Scientist: The target is a DUF503 domain-containing protein from Thermotogota: MNIGVVNLRVRLFGVRSLKEKRGILRRLMNDLRKKYNISISEVGAHDSKNFFEIGIAMVNTDKAFIEKVFDAIIDYLELYPGMEVEEAEREVW

The starting minibinder is: SPDSTPEEQALADAFAEGFHEAFVRARARFGPGYTREQSAQEFLRVLAAANPEIGRTARRIVEAS

None of these binders has been made or assayed, so all structures and outcomes are predictions.

What does the binder mutation Leu11→His do?

Colleague: The model makes it far less likely to bind. Leu11, in helix 1, rests against target Ile3, and the variant has no reliable placement. A polar ring probably suits that hydrophobic spot poorly.

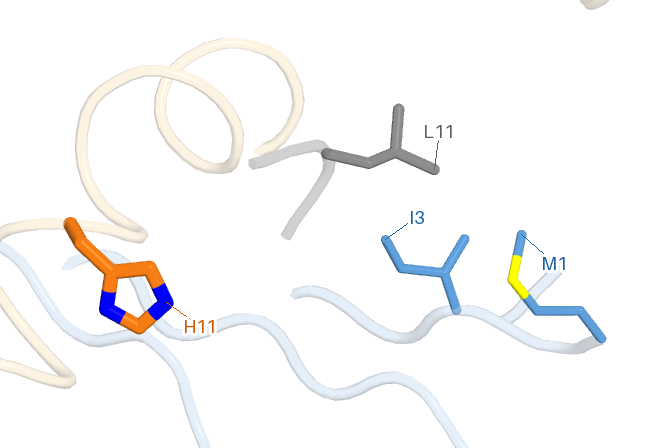
Leu11→His on the earlier pose, with the old side chain gray, the new one orange, and target Met1 and Ile3 blue. Each close-up shows one of several predicted models, with close polar atoms joined by dashes; a bond that most other predictions lack is treated as absent in the text.

Scientist: With the start still our template, what about Val62→Pro?

Colleague: Binding is predicted to be much less likely. Val62 in helix 3 touches target Trp93, and with proline no clear binding mode emerges. Proline lacks a backbone amide hydrogen and may disrupt the helix.

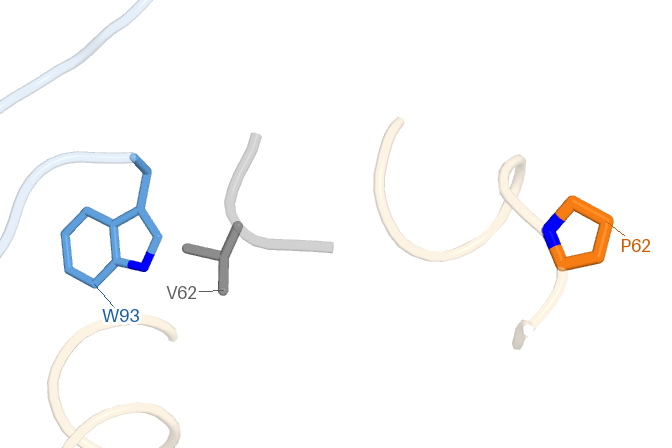
Val62→Pro on the earlier pose, beside target Trp93.

Scientist: And Leu11→Tyr/Phe43→Ile?

Colleague: That pair is far less likely to bind, by the model. Leu11 meets target Ile3 and Phe43, in helix 2, meets target Trp93, but the variant cannot be placed confidently. Either change in shape could be responsible.

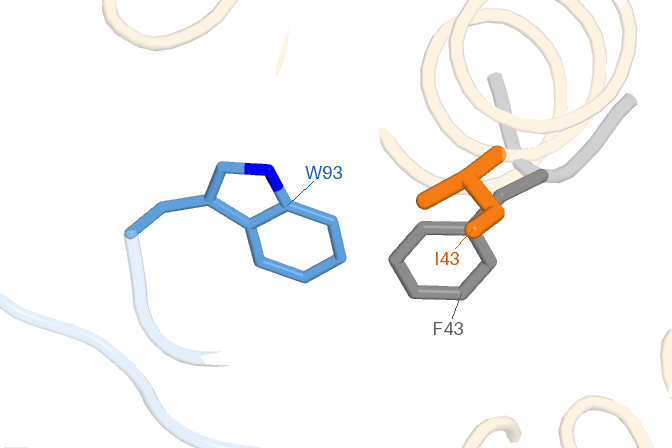
Phe43→Ile on the earlier pose, beside target Trp93.

Scientist: How does Glu8→Lys/Phe19→Gly fare?

Colleague: Its predicted chance of binding falls steeply. In helix 1, Glu8 touches target Met1, while Phe19 covers target Val5, Glu89, Arg90 and Glu91. The variant's position is uncertain. Losing the ring seems costly, though the charge reversal may also contribute.

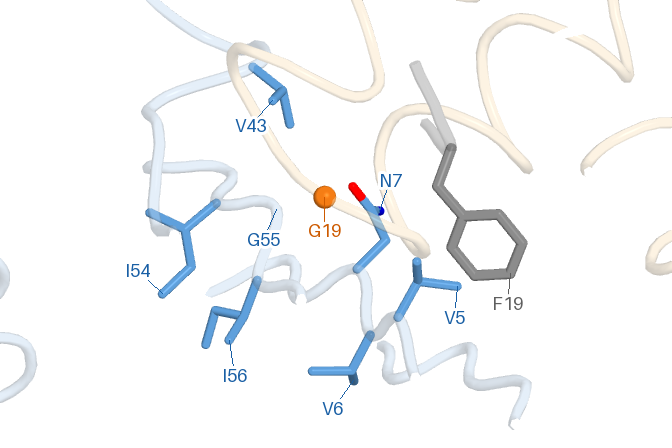
Phe19→Gly on the earlier pose, near target Val5, Val6 and Asn7.

Scientist: What happens with Arg27→Thr?

Colleague: The model finds binding much less likely. Arg27 in helix 1 has no consistent target partner, yet the threonine variant lacks a dependable pose. The contacts don't explain this.

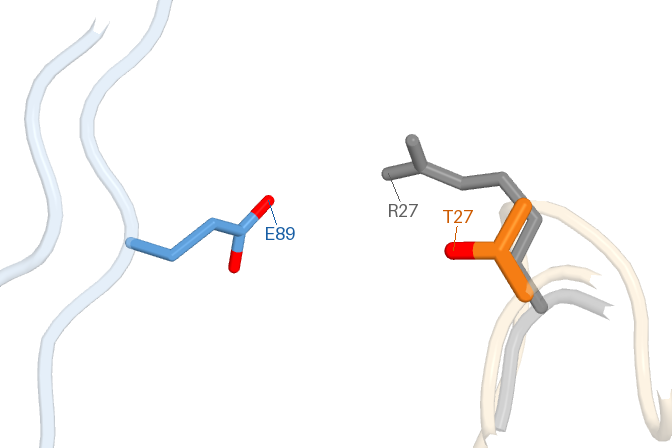
Arg27→Thr on the earlier pose, near target Glu89.

Scientist: And Glu17→Lys?

Colleague: The model finds binding much more likely, and this becomes the template. Glu17 in helix 1 only grazes target Ser41 and Val43, whereas lysine settles against Ser41. Binder Glu8 gains target Val59, and binder Phe23 loses target Asn7. Lysine's longer reach or positive charge may suit this part of the sheet.

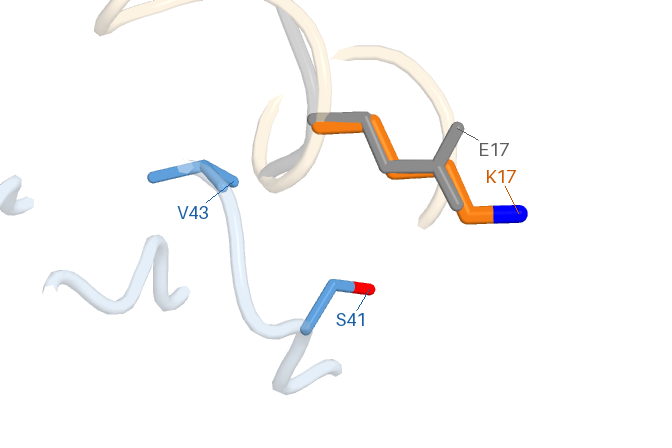
Glu17→Lys beside target Ser41 and Val43.

Scientist: With Lys17 in place, what does Phe19→Ile do?

Colleague: It sharply lowers the computed likelihood of binding. Isoleucine keeps target Val5 but trades Glu89, Arg90 and Glu91 for Val6 and Asn7. It seems too short to span both strands, and gains elsewhere, including a salt bridge from binder Arg27 to target Glu89, don't compensate.

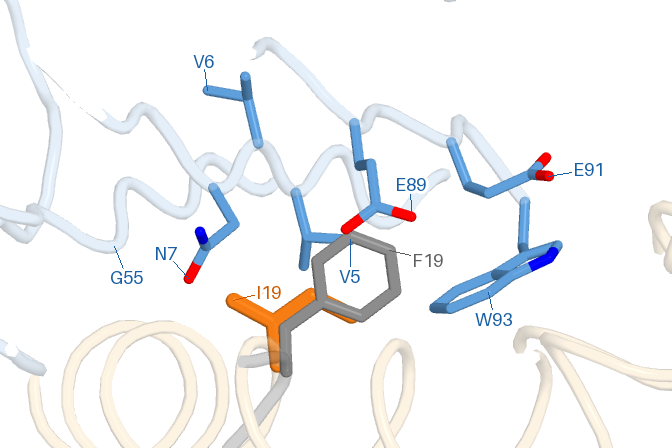
Phe19→Ile among target Val5, Val6, Asn7, Glu89 and Glu91.

Scientist: And Phe19→Arg?

Colleague: Far less likely to bind, the model says. Arginine forms a salt bridge with target Glu91, but the ring's broad packing disappears and the binder sits differently. A charge pair apparently cannot replace that coverage.

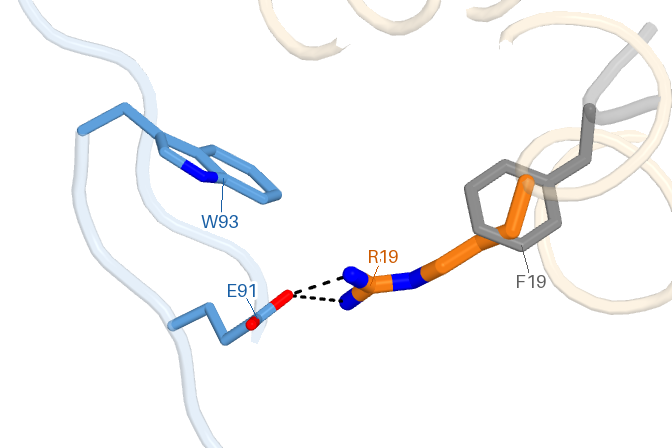
Phe19→Arg near target Glu91 and Trp93, with the old binder overlaid on the new pose.

Scientist: What about Phe23→Asn?

Colleague: It is about as likely to bind in the prediction, so the template stays. This helix 1 position swaps packing against target Glu89 for a hydrogen bond to target Asn7. Binder His20 exchanges its Asn7 packing for a backbone hydrogen bond, and binder Phe15 leaves target Trp93. Gains and losses may cancel.

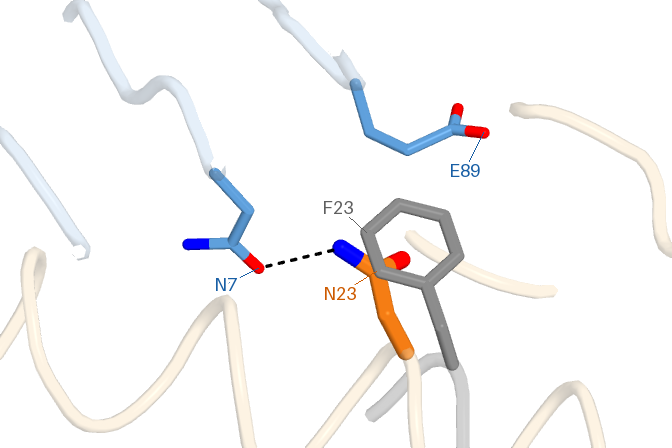
Phe23→Asn beside target Asn7 and Glu89.

Scientist: How does the round with Val62→Leu go?

Colleague: The modelled chance of binding is essentially unchanged, and Val62 stays. Both side chains lean on target Trp93, though binder Glu8 loses target Met1. Unlike proline, leucine presumably offers a hydrophobic contact while preserving the helix.

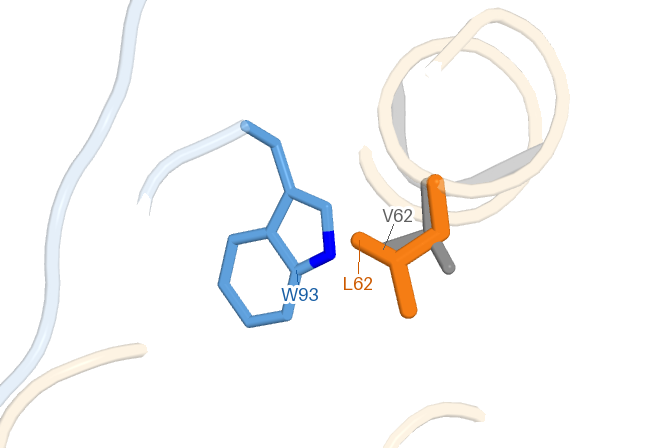
Val62→Leu beside target Trp93.

Scientist: And Ala12→Trp/Ser65→Arg?

Colleague: Together they make binding far less likely, by the model. Ala12 in helix 1 skims target Ile3, Ser39, Ala57 and Val59, and the terminal Ser65 touches target Trp93. No trustworthy pose remains. Tryptophan may crowd the interface, but its effect isn't separated from arginine's.

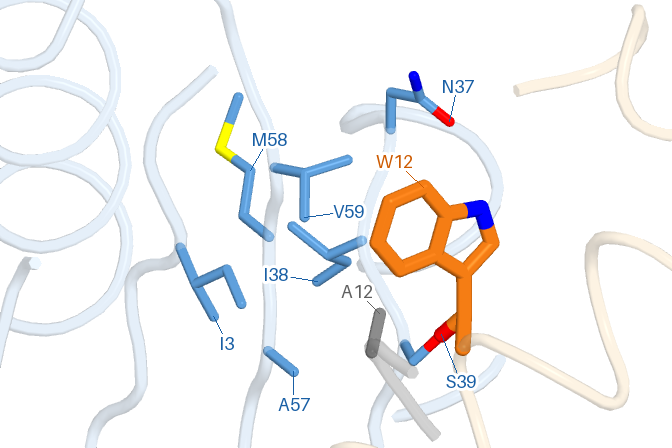
Ala12→Trp among target Ile3, Ser39, Ala57 and Val59.

Scientist: What does Glu8→Asp do?

Colleague: Predicted binding becomes much less likely. Glutamate reaches target Met1 and Val59, while aspartate keeps only Val59. Despite gains elsewhere, binder Leu11, Phe15 and Ala16 lose target Ile3, Trp93 and Ser39, respectively. The charge is the same, so length seems to matter.

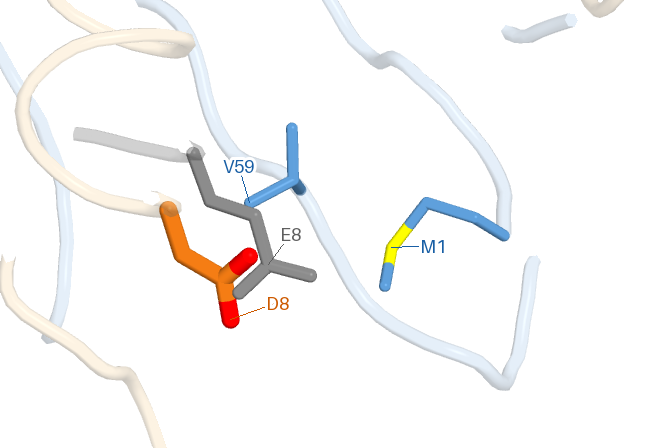
Glu8→Asp beside target Met1 and Val59.

Scientist: What about Phe15→Ile/His20→Phe?

Colleague: The model rates it far less likely to bind. In helix 1, Phe15 contacts target Ile3, Val5 and Trp93, while His20 hydrogen-bonds to target Asn7 and Glu53. The variant has no convincing placement. Phenylalanine cannot make histidine's side-chain hydrogen bonds, a plausible cause, although neither mutation is isolated.

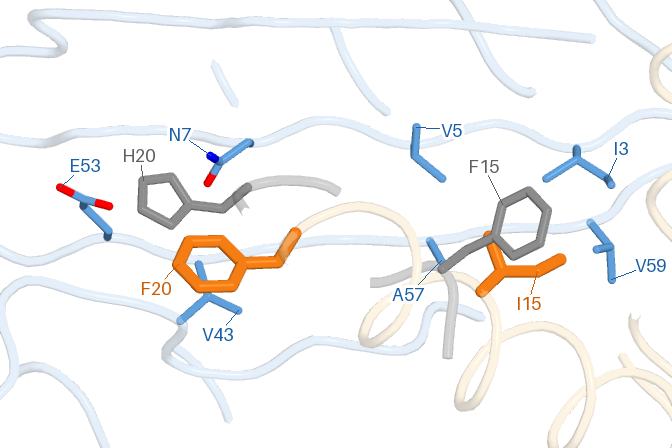
Phe15→Ile/His20→Phe near target Ile3, Val5, Asn7, Val43 and Glu53.

Scientist: And Asp13→Gly?

Colleague: The computed odds of binding drop greatly. Asp13 in helix 1 hydrogen-bonds to target Ser39, whereas glycine manages only a backbone bond. Binder Leu11, Phe15 and Ala16 lose packing, though binder Phe19 gains some. Aspartate may hold the helix in position, and glycine may also loosen it.

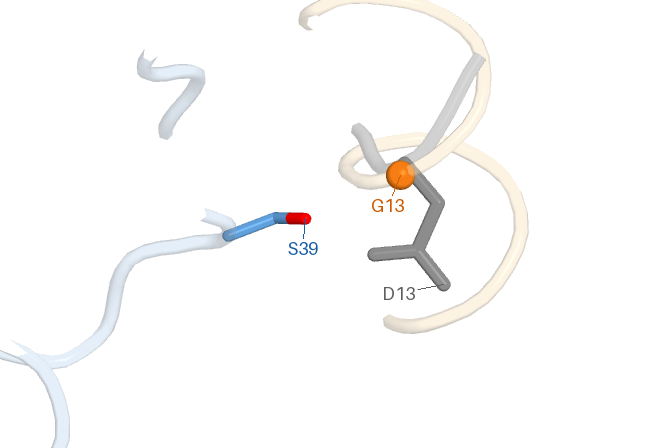
Asp13→Gly beside target Ser39.

Scientist: What of Asp13→His?

Colleague: It too is predicted to be far less likely to bind. Histidine merely brushes target Ser39 and Ser41, the hydrogen bond is gone, and the same binder neighbours lose packing. That again suggests aspartate's bond helps seat the helix.

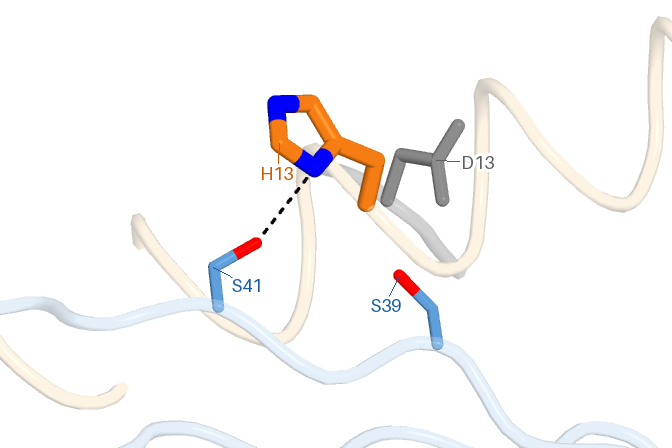
Asp13→His beside target Ser39 and Ser41.

Scientist: How does Phe19→His fare?

Colleague: By the model, binding is much less likely. Phenylalanine stretches from target Val5 to Glu91, but with histidine the binder's position is unresolved. A smaller, more polar ring appears inadequate here.

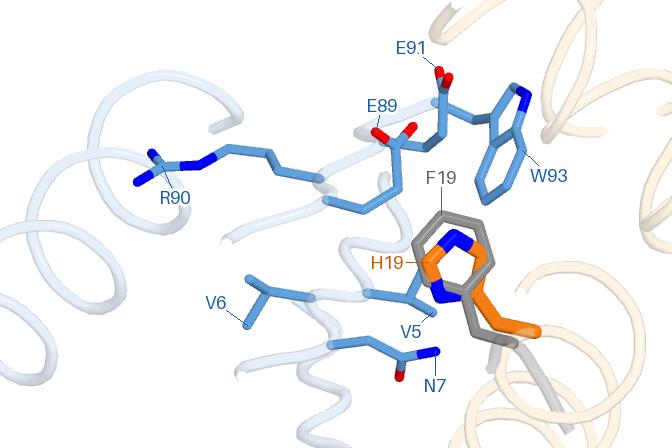
Phe19→His among target Val5, Glu89, Arg90 and Glu91.

Scientist: And Phe19→Tyr/Phe23→Ile?

Colleague: This pair is far more likely to bind in the prediction, and both mutations join the template. Tyr19 keeps target Val5 and Glu89 and exchanges Arg90 and Glu91 for Asn7. Ile23 retains target Glu89 and adds Asn7. Binder Phe43 gains target Val5, and binder Ser1 hydrogen-bonds to target Asn37. A large ring beside a smaller neighbour may fit the sheet better, but neither mutation can take the credit alone.

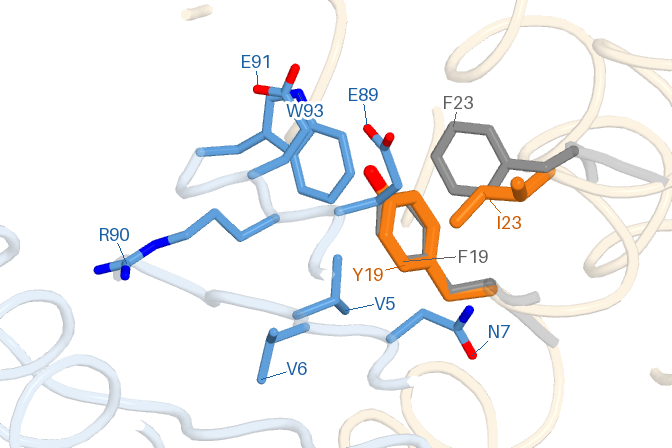
Phe19→Tyr/Phe23→Ile near target Val5, Asn7 and Glu89.

Scientist: On that template, what does Phe43→Ile do?

Colleague: It cuts the modelled likelihood of binding severely. Isoleucine keeps target Trp93 but loses Val5, suggesting that the ring's reach matters. New contacts from binder Tyr19 to target Glu91 and binder Tyr34 to target Glu89 don't make up for it.

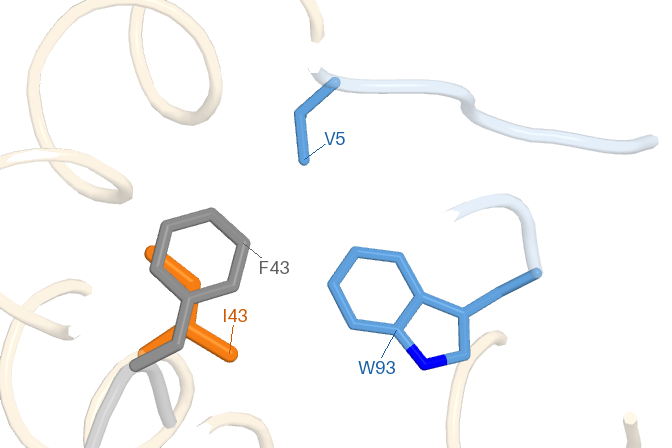
Phe43→Ile beside target Val5 and Trp93.

Scientist: And Phe15→Ser?

Colleague: The model makes it more likely to bind, so it is carried forward. Phenylalanine lies against target Ile3, Val5 and Trp93, while serine hardly reaches Ile3, Val5 and Ala57. However, binder Leu11, Lys17 and Tyr19 gain target Val59, Ser41 and Arg90, respectively. Removing bulk may let the helix settle more snugly.

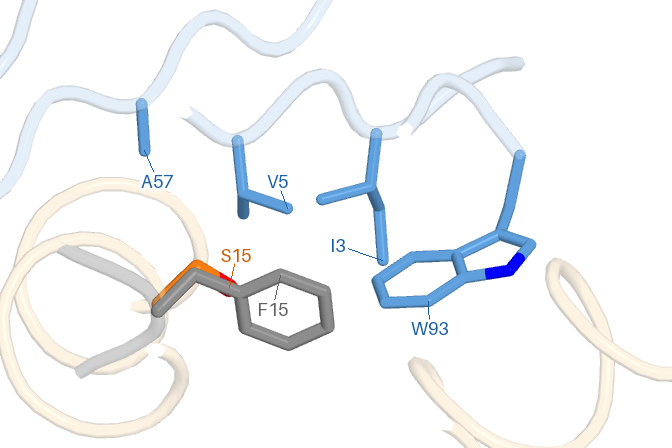
Phe15→Ser among target Ile3, Val5, Ala57 and Trp93.

Scientist: Which design comes out best overall?

Colleague: The one carrying Phe15→Ser/Glu17→Lys/Phe19→Tyr/Phe23→Ile, which has a confidently modelled interface and is predicted to be far more likely to bind than the start: SPDSTPEEQALADASAKGYHEAIVRARARFGPGYTREQSAQEFLRVLAAANPEIGRTARRIVEAS

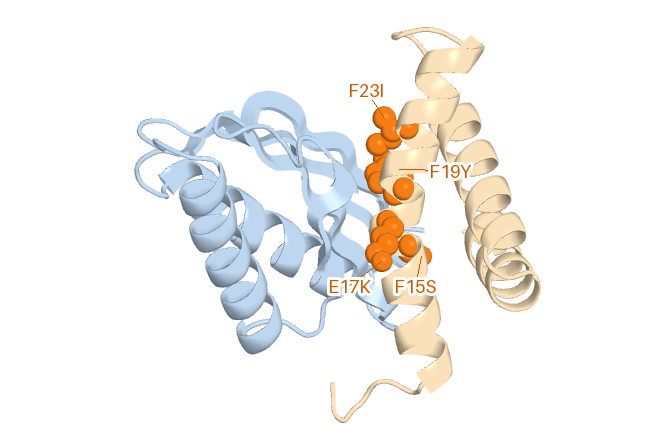
The final complex, with the target pale blue, the binder pale orange and side chains that differ from the start as orange spheres.

Scientist: So what does this target want from a binder?

Colleague: The predictions favor a helix laid across the target's sheet, with a large aromatic ring at binder position 19 spanning target Val5 and the Glu89 strand, best as Tyr19 paired with Ile23. Along that helix they favor the longer acid Glu8 by target Val59, hydrophobic Leu11 on target Ile3, Asp13 bonding to target Ser39, Lys17 on target Ser41, and a small serine at 15. Binder His20 supplies a hydrogen bond to target Asn7.

From the other helices, aromatic Phe43 and valine or leucine at 62 cover target Trp93, while binder Arg36 pairs with target Glu91. The predictions argue against isoleucine, histidine or arginine at binder position 19, shortening Glu8 or Phe43, replacing Asp13, histidine at 11, threonine at 27 and proline at 62. Bulk at 12 and a nonpolar ring at 20 are also suspect, though each appears only alongside another mutation.